# A helical minibinder against an E. coli DUF1120 protein

This site on a DUF1120 domain-containing protein from Escherichia coli posed a problem of mixed chemistry. Nonpolar side chains on its strands and loops lay among charges, amides and exposed backbone, so a binder had to cover greasy patches without stranding the polar groups beside them. All structures and outcomes here were computed, and real binding may differ.

Target sequence: MKKLTLIATLMASAMSFSSHAATTSASVNITGSIVPSACAISASANGGTIDFGKILSSELGEQGVTRKAKNDTLTITCDKDTTAVVKVSGSNGVDGNTYNSDKDFVKIAVQFTDVNVTGGNATNKFLVSNAASVDLDNLTAAGFTTAAGNKPLFPFNGNYLAVADTNNSVGTFKTLTANYSVSAVVQNASAKRALTQGEQTFGGAVTFELNYL

Starting 94-residue binder: SDEELTPEQLVKKAVDILRKGDDVLMPGDKILQMDLAFIEKNADKLRSAIFQVYVLIFYIEDVAEGNLSEEAEEIIEELKRLLNILDDKIIAAQ

The two are predicted to dock like this:
Amino acid sequence: MKKLTLIATLMASAMSFSSHAATTSASVNITGSIVPSACAISASANGGTIDFGKILSSELGEQGVTRKAKNDTLTITCDKDTTAVVKVSGSNGVDGNTYNSDKDFVKIAVQFTDVNVTGGNATNKFLVSNAASVDLDNLTAAGFTTAAGNKPLFPFNGNYLAVADTNNSVGTFKTLTANYSVSAVVQNASAKRALTQGEQTFGGAVTFELNYL
Amino acid sequence: SDEELTPEQLVKKAVDILRKGDDVLMPGDKILQMDLAFIEKNADKLRSAIFQVYVLIFYIEDVAEGNLSEEAEEIIEELKRLLNILDDKIIAAQ
Repeated sequence: MKKLTLIATLMASAMSFSSHAATTSASVNITGSIVPSACAISASANGGTIDFGKILSSELGEQGVTRKAKNDTLTITCDKDTTAVVKVSGSNGVDGNTYNSDKDFVKIAVQFTDVNVTGGNATNKFLVSNAASVDLDNLTAAGFTTAAGNKPLFPFNGNYLAVADTNNSVGTFKTLTANYSVSAVVQNASAKRALTQGEQTFGGAVTFELNYL
Repeated sequence: SDEELTPEQLVKKAVDILRKGDDVLMPGDKILQMDLAFIEKNADKLRSAIFQVYVLIFYIEDVAEGNLSEEAEEIIEELKRLLNILDDKIIAAQ
């Protein structure tokens, strides 16, 4: 009896200290990312997609090609002076001086007409490269050159667009605004023949991919 | 190199597409002599060349902004004439 009474007294005291102890916690999940530089690219029409809508057969000639063009603006905004190049590509690949559409009788071309840069050491002068890829740590290897009239035509002038410093090397900028024109080039007779089977649609996208440090 | 192509050098490139040594495209007399069998066999390459030359003509006109020599303008008009003949032959072969 004495041993049990003593144990009960000690257990009651221990239970009094520990039996109502509870652990409560709250946690917050913290996520994020750290990136080297922030640049945003926008082609103001539909995120780099150009839609020519409906082209009427009355707008087509009898021979040769009909050119339809849409003008738009490419805008790049960086948080600091940045080395960057723009890869210009067509969703259906290249046929010589043209991008393919999904129709044999429609080809696509892109011409830049002017540029305005701010910040960095770049001027309002385009450079182009036909390199398959560009190493931003070795821009000399890409062989960037000037384009006729400061109006580069893609894919004729290659795969990449940049802006020049005063030495005609790839320059840096904080902001870039470039005007461009996307042409759909329609082979008149082939398109009219296709229309005998009903309404024709064509599709394709021109993509501007920013690569930067 | 820093060498930028002039509008006249671009005209030469357009001519060279039509004259290139694959024997698909030729000076005007050879275009007029192409038979239906040759055109049918090569139609895709001929259409590709037509598109490429027209796109260069548009580019030349856009870059030159009306400052082409009379000789270059005459060459462009002859290119358009030959392209129309070639296009008609392709249509007739199909």

The binder's helix 3 ran across the site from target Q187 and V65 toward F156, while helix 4 met target Q63 and R193. Each trial added mutations to the working design, meaning the best binder up to that point.

## Helix 3 and the V65 strand

With S48P and F58M in place, the trial 1 binder was predicted to fall far short of the working design. M58 still lay against target V65 and R67, but P48 lost the serine's hydrogen bond to target D95. Proline also lacks a backbone NH and may have disturbed helix 3, though neither mutation was tested alone.

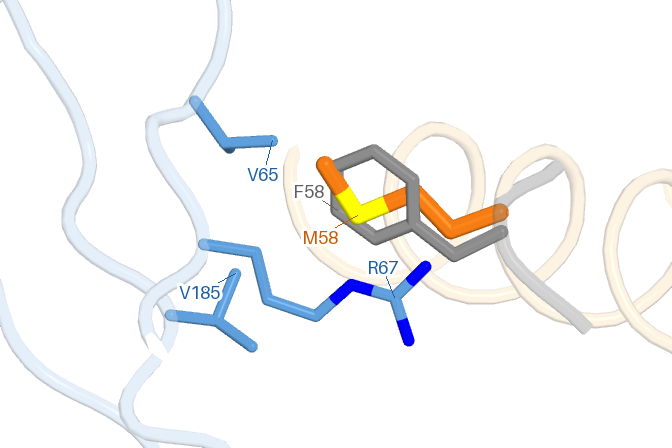
F58M beside target V65, R67 and V185, with the old side chain gray, the new one orange and target residues blue. Throughout, dashed lines are the polar contacts of just the one model drawn; the text counts only contacts that most of the models share.

In trial 2, the I50F and N67G variant's affinity was estimated to be higher, and it became the working design. I50 had made no lasting contact, whereas F50 reached target G64, V65 and Q187. Binder position 67, in a loop, stayed off the target. The ring's added coverage was therefore the likelier source of the gain.

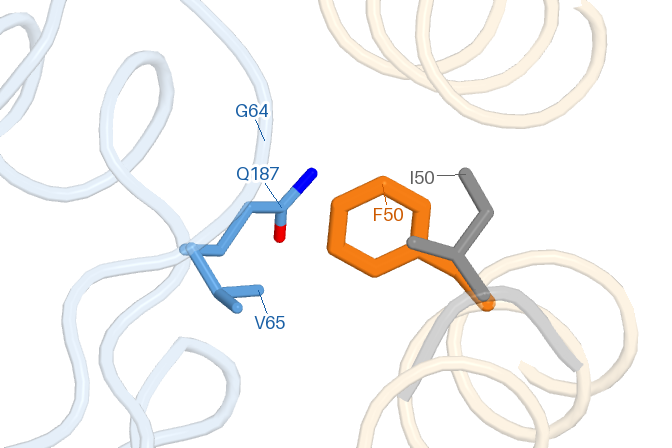
I50F with target G64, V65 and Q187.

When trial 3 applied Q52H, F58D and D87N, binding was expected to weaken sharply. H52 added hydrogen bonds to target D95 and G96, but N87 lost the aspartate's bond to the target G64 backbone. D58 left target V65 and formed a salt bridge with R67, while binder D62 lost its own bridge to that arginine. The new acid may simply have displaced an existing partner.

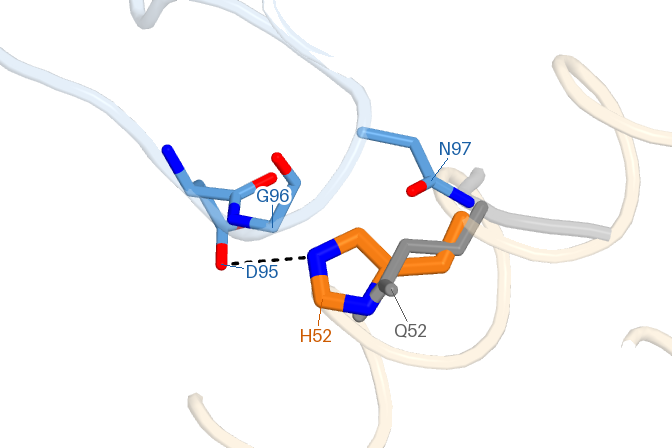
Q52H with target D95, G96 and N97.

## Helix 4 and the Q187 edge

According to the prediction for trial 4, D22Q, L46G and I91M together made a tighter binder, and all were carried forward. Positions 22 and 46 had no sustained target contact before or after. M91 kept the isoleucine's contacts with target A189 and S190 and also packed against R193, plausibly through its longer reach. Elsewhere, binder I31 met target F156 and D35 met N97, so the gain could not be assigned to methionine alone.

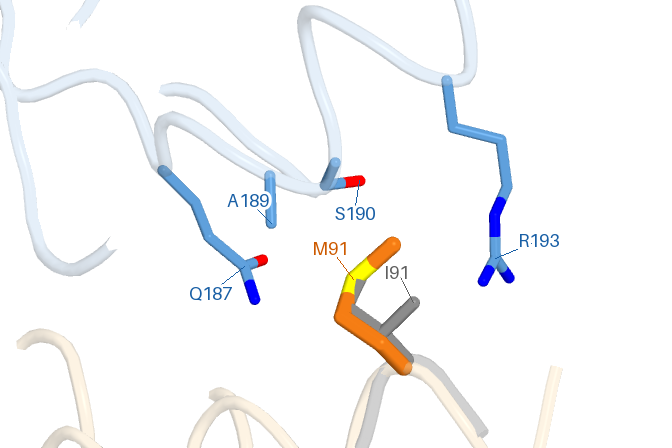
I91M with target Q187, A189, S190 and R193.

The M34N, F50H and I90Y mutant of trial 5 looked like a step backward in the model. H50 stayed on target G64 and hydrogen-bonded to Q187, but no longer covered V65. Positions 34 and 90 lost their faint contacts with target N130 and Q187, respectively. A polar ring seemed a poor substitute beside the valine.

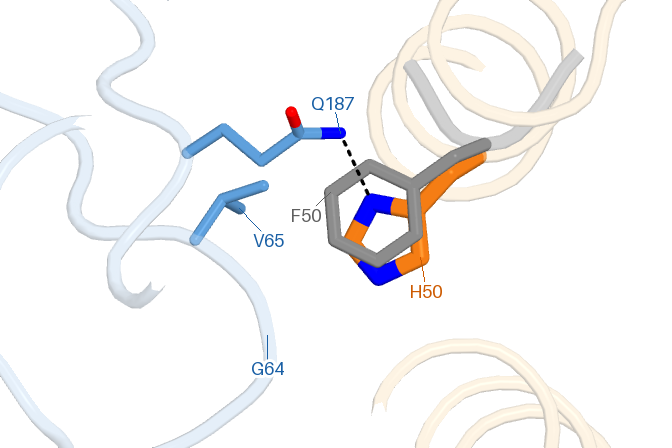
F50H with target G64, V65 and Q187.

## The polar groups flanking helix 3

In trial 6, L56F and F58E reduced predicted binding. F56 rested on target F156 as leucine had, although binder I31 lost contact with that ring. E58 gave up packing on target V65 and V185 and gained a salt bridge with R67. As in trial 3, pairing an acid at 58 with the arginine brought no net benefit.

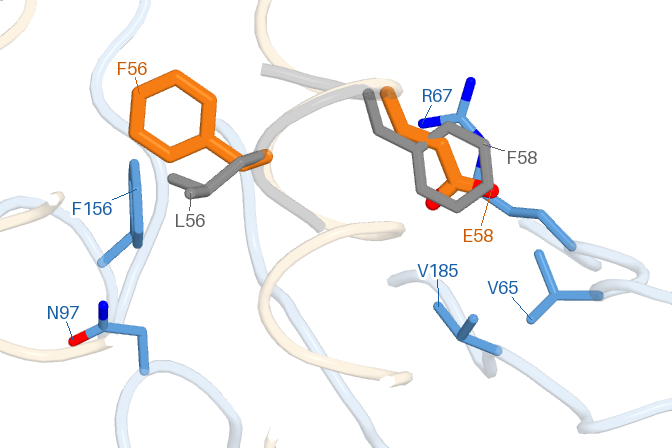
F58E and L56F with target V65, R67, N97, F156 and V185.

Carrying R47N, Q52M and D87N, the trial 7 binder underperformed the working design in the model. R47 had spanned target D104, Q187 and S190, but the shorter N47 reached only Q187. M52 preserved the packing on target G96 and N97 but could not replace the glutamine's bond to the N97 backbone. N87 again let go of target G64. This thinner polar network may have accounted for the decline.

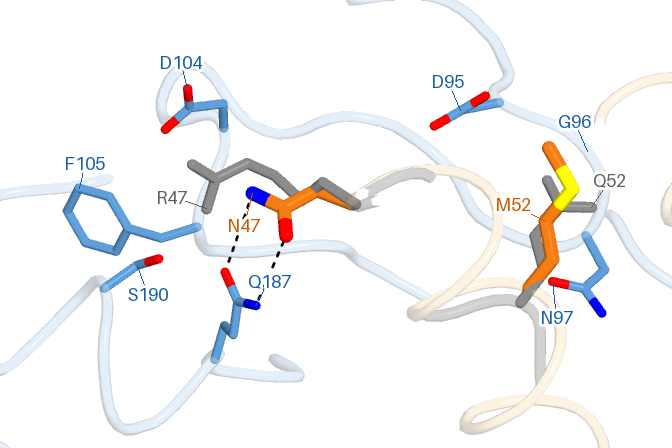
Q52M and R47N with target D95, G96, N97, D104, F105, Q187 and S190.

Estimated affinity was lower for M26I, D29L and F50N in trial 8. I26 lost a marginal contact with target A148, which position 29 only grazed either way. N50 hydrogen-bonded to target Q187 but abandoned G64 and V65, again suggesting that nonpolar coverage was worth more there than a hydrogen bond.

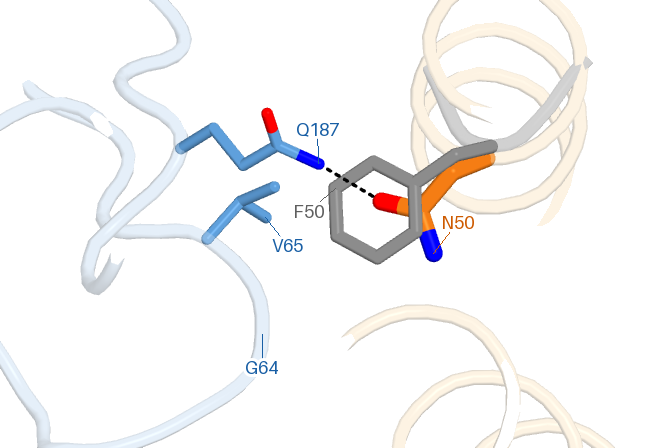
F50N with target G64, V65 and Q187.

With M26H, D87N and I90V applied in trial 9, the interaction was expected to weaken. H26 settled against target A148, while V90 lost a slight touch on Q187. N87 kept its bond to target Q187 but not to the G64 backbone. Asparagine at 87 had now appeared repeatedly in weaker designs, though always alongside other mutations.

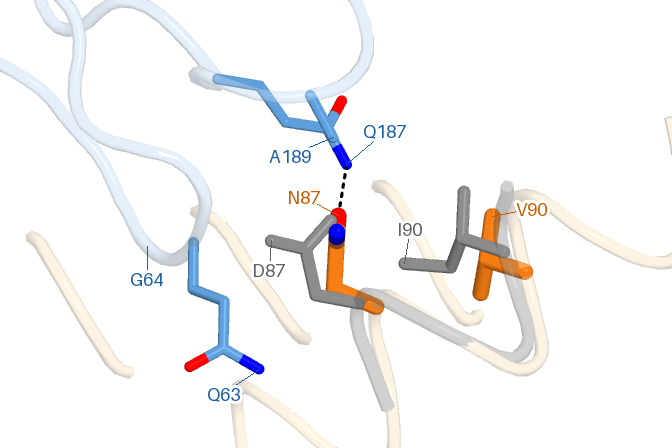
D87N and I90V with target Q63, G64, Q187 and A189.

Trial 10 combined R47K, F50N and Q52N, which the model suggested would make binding less potent. K47 formed a salt bridge with target D104 but lost the arginine's hydrogen bonds to Q187 and S190. N52 retained the bonds to target N97 and added one to the D95 backbone, while leaving G96. N50 again uncovered target G64 and V65, a loss the new polar contacts apparently did not offset.

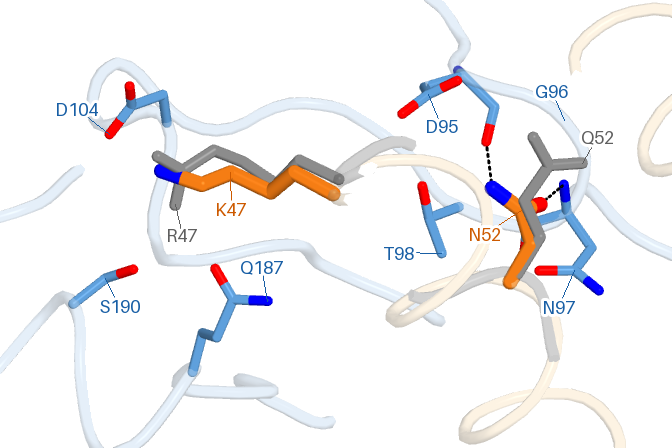
Q52N and R47K with target D95, G96, N97, T98, D104, Q187 and S190.

The F38M and F58A mutant of trial 11 was computed to be a setback. M38, in helix 2, lost the contact that phenylalanine had made with target G96, where the absence of a side chain lets a flat ring approach closely. A58 touched only target R67, leaving V65 and V185. Either loss could have contributed.

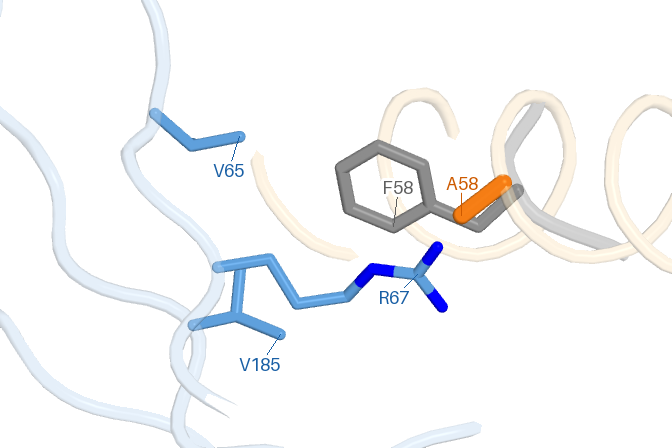
F58A with target V65, R67 and V185.

## The nonpolar surface from V65 to F156

F50W, V55L and L56F left predicted binding essentially unaltered in trial 12 and were not kept. Each larger side chain met the same target residues as its predecessor: G64, V65 and Q187 for W50, N97 and T98 for L55, and F156 for F56. The extra bulk seemed tolerated but found no new partners. This also suggested that F58E had been the costlier mutation in trial 6.

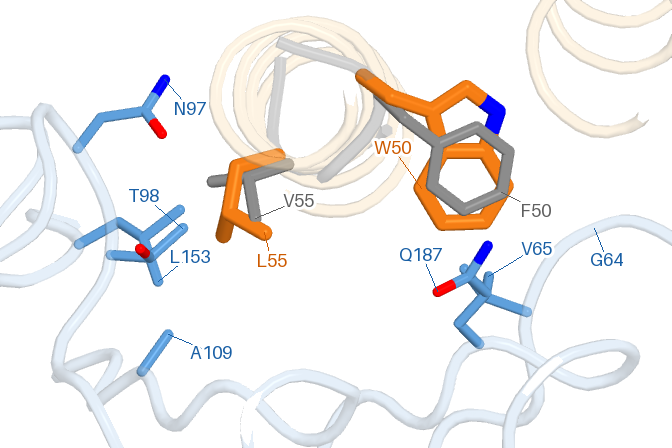
V55L and F50W with target G64, V65, N97, T98, A109, L153 and Q187.

With F58L, Y59W and V63E, the trial 13 binder was predicted to trail the working design. L58 held target R67 and V185 but not V65. W59 added target A148 to its contacts with L153 and F156, while E63 traded A148 for a hydrogen bond to Q111. Nearby, binder D62 and E65 lost packing on target Q111 and K151, respectively. The contacts did not single out a cause.

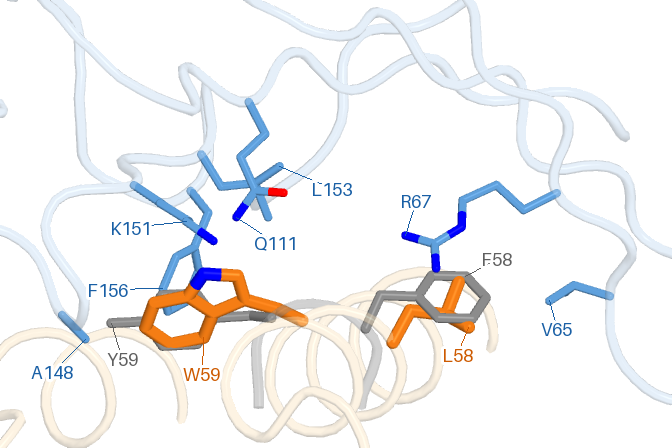
Y59W and F58L with target V65, R67, Q111, A148, K151, L153 and F156.

For D35Q, L56I and N84D in trial 14, affinity was estimated to rise, and this variant became the working design. Q35 left target N97 and hydrogen-bonded to the F156 backbone, which its longer side chain and amide donor could reach. I56 stayed on that target ring, and binder L32 joined it. D84 kept its packing on target Q63 and added a bond through its own backbone. A closer fit around F156 was a plausible, though not isolated, cause.

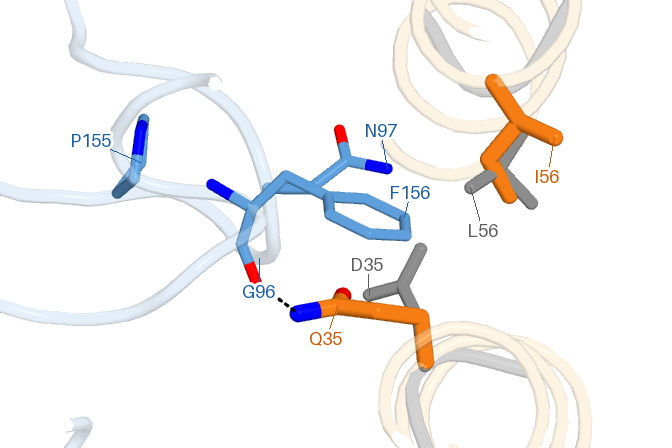
D35Q and L56I with target G96, N97, P155 and F156.

When M34K and F58Q were applied in trial 15, binding was expected to persist at about the same level, and neither was kept. K34 only brushed target N130, as methionine had. Q58 retained target R67 but left V65 and V185. Losing those valine contacts therefore could not by itself explain the earlier declines involving position 58.

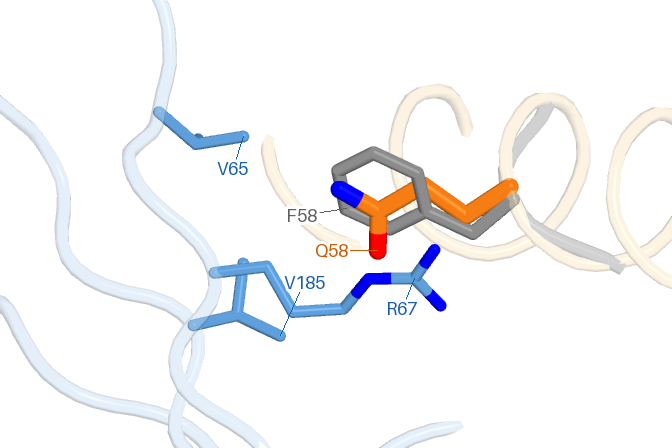
F58Q with target V65, R67 and V185.

In trial 16, Y59L and D87S were predicted to leave the binder about equally potent, so the working design stood. L59 kept target L153 and F156 without the tyrosine's hydrogen bonds to K151 and N157, suggesting that packing was this position's main job. S87 bonded to target Q187 but not G64. Binder D84 took up a bond to the G64 backbone instead, perhaps compensating in a way that the D87N designs had not.

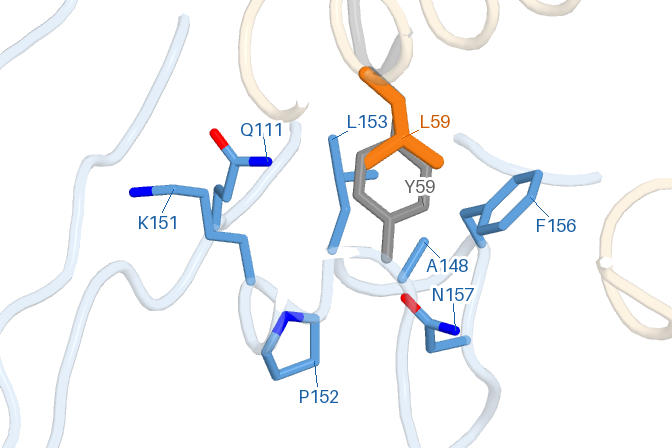
Y59L with target Q111, A148, K151, P152, L153, F156 and N157.

## What the target wants

The best design came from trial 14 and was predicted to bind far better than the start, with a confidently modelled interface. It carried D22Q, D35Q, L46G, I50F, L56I, N67G, N84D and I91M.

Final sequence: SDEELTPEQLVKKAVDILRKGQDVLMPGDKILQMQLAFIEKNADKGRSAFFQVYVIIFYIEDVAEGGLSEEAEEIIEELKRLLDILDDKIMAAQ

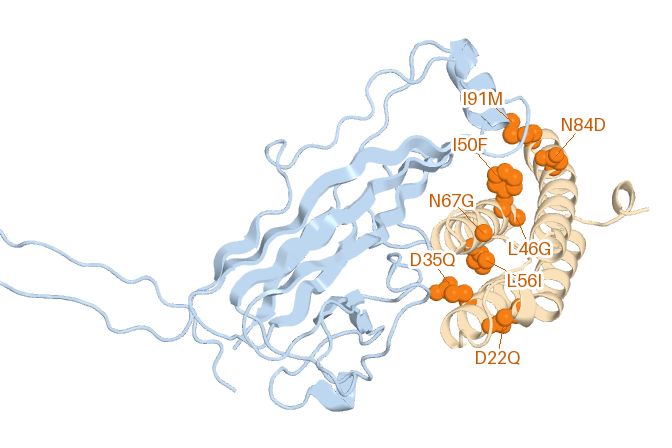
The final complex, with the target pale blue, the binder pale orange and side chains that differ from the start shown as orange spheres.

The predictions favored a large nonpolar ring at binder position 50, phenylalanine or tryptophan, over target G64 and V65. Binder F51 and Y54 extended that patch but were never varied. Around target F156, the favored arrangement was nonpolar side chains at binder 31, 32, 56 and 59, with Q35 bonding to the backbone. Phenylalanine remained the choice at 58, although neutral glutamine was tolerated.

Around these patches, the favored design paired binder R47 with target D104, Q187 and S190, S48 with D95, Q52 with N97, and D62 with R67. On helix 4, binder D84 and D87 served target Q63, G64 and Q187, and M91 lay against A189, S190 and R193.

The predictions argued against proline at 48, histidine or asparagine at 50, acids at 58 and asparagine at 87, with the caution that each was tested only in combination. New polar contacts generally did not pay where they displaced packing or an existing pairing.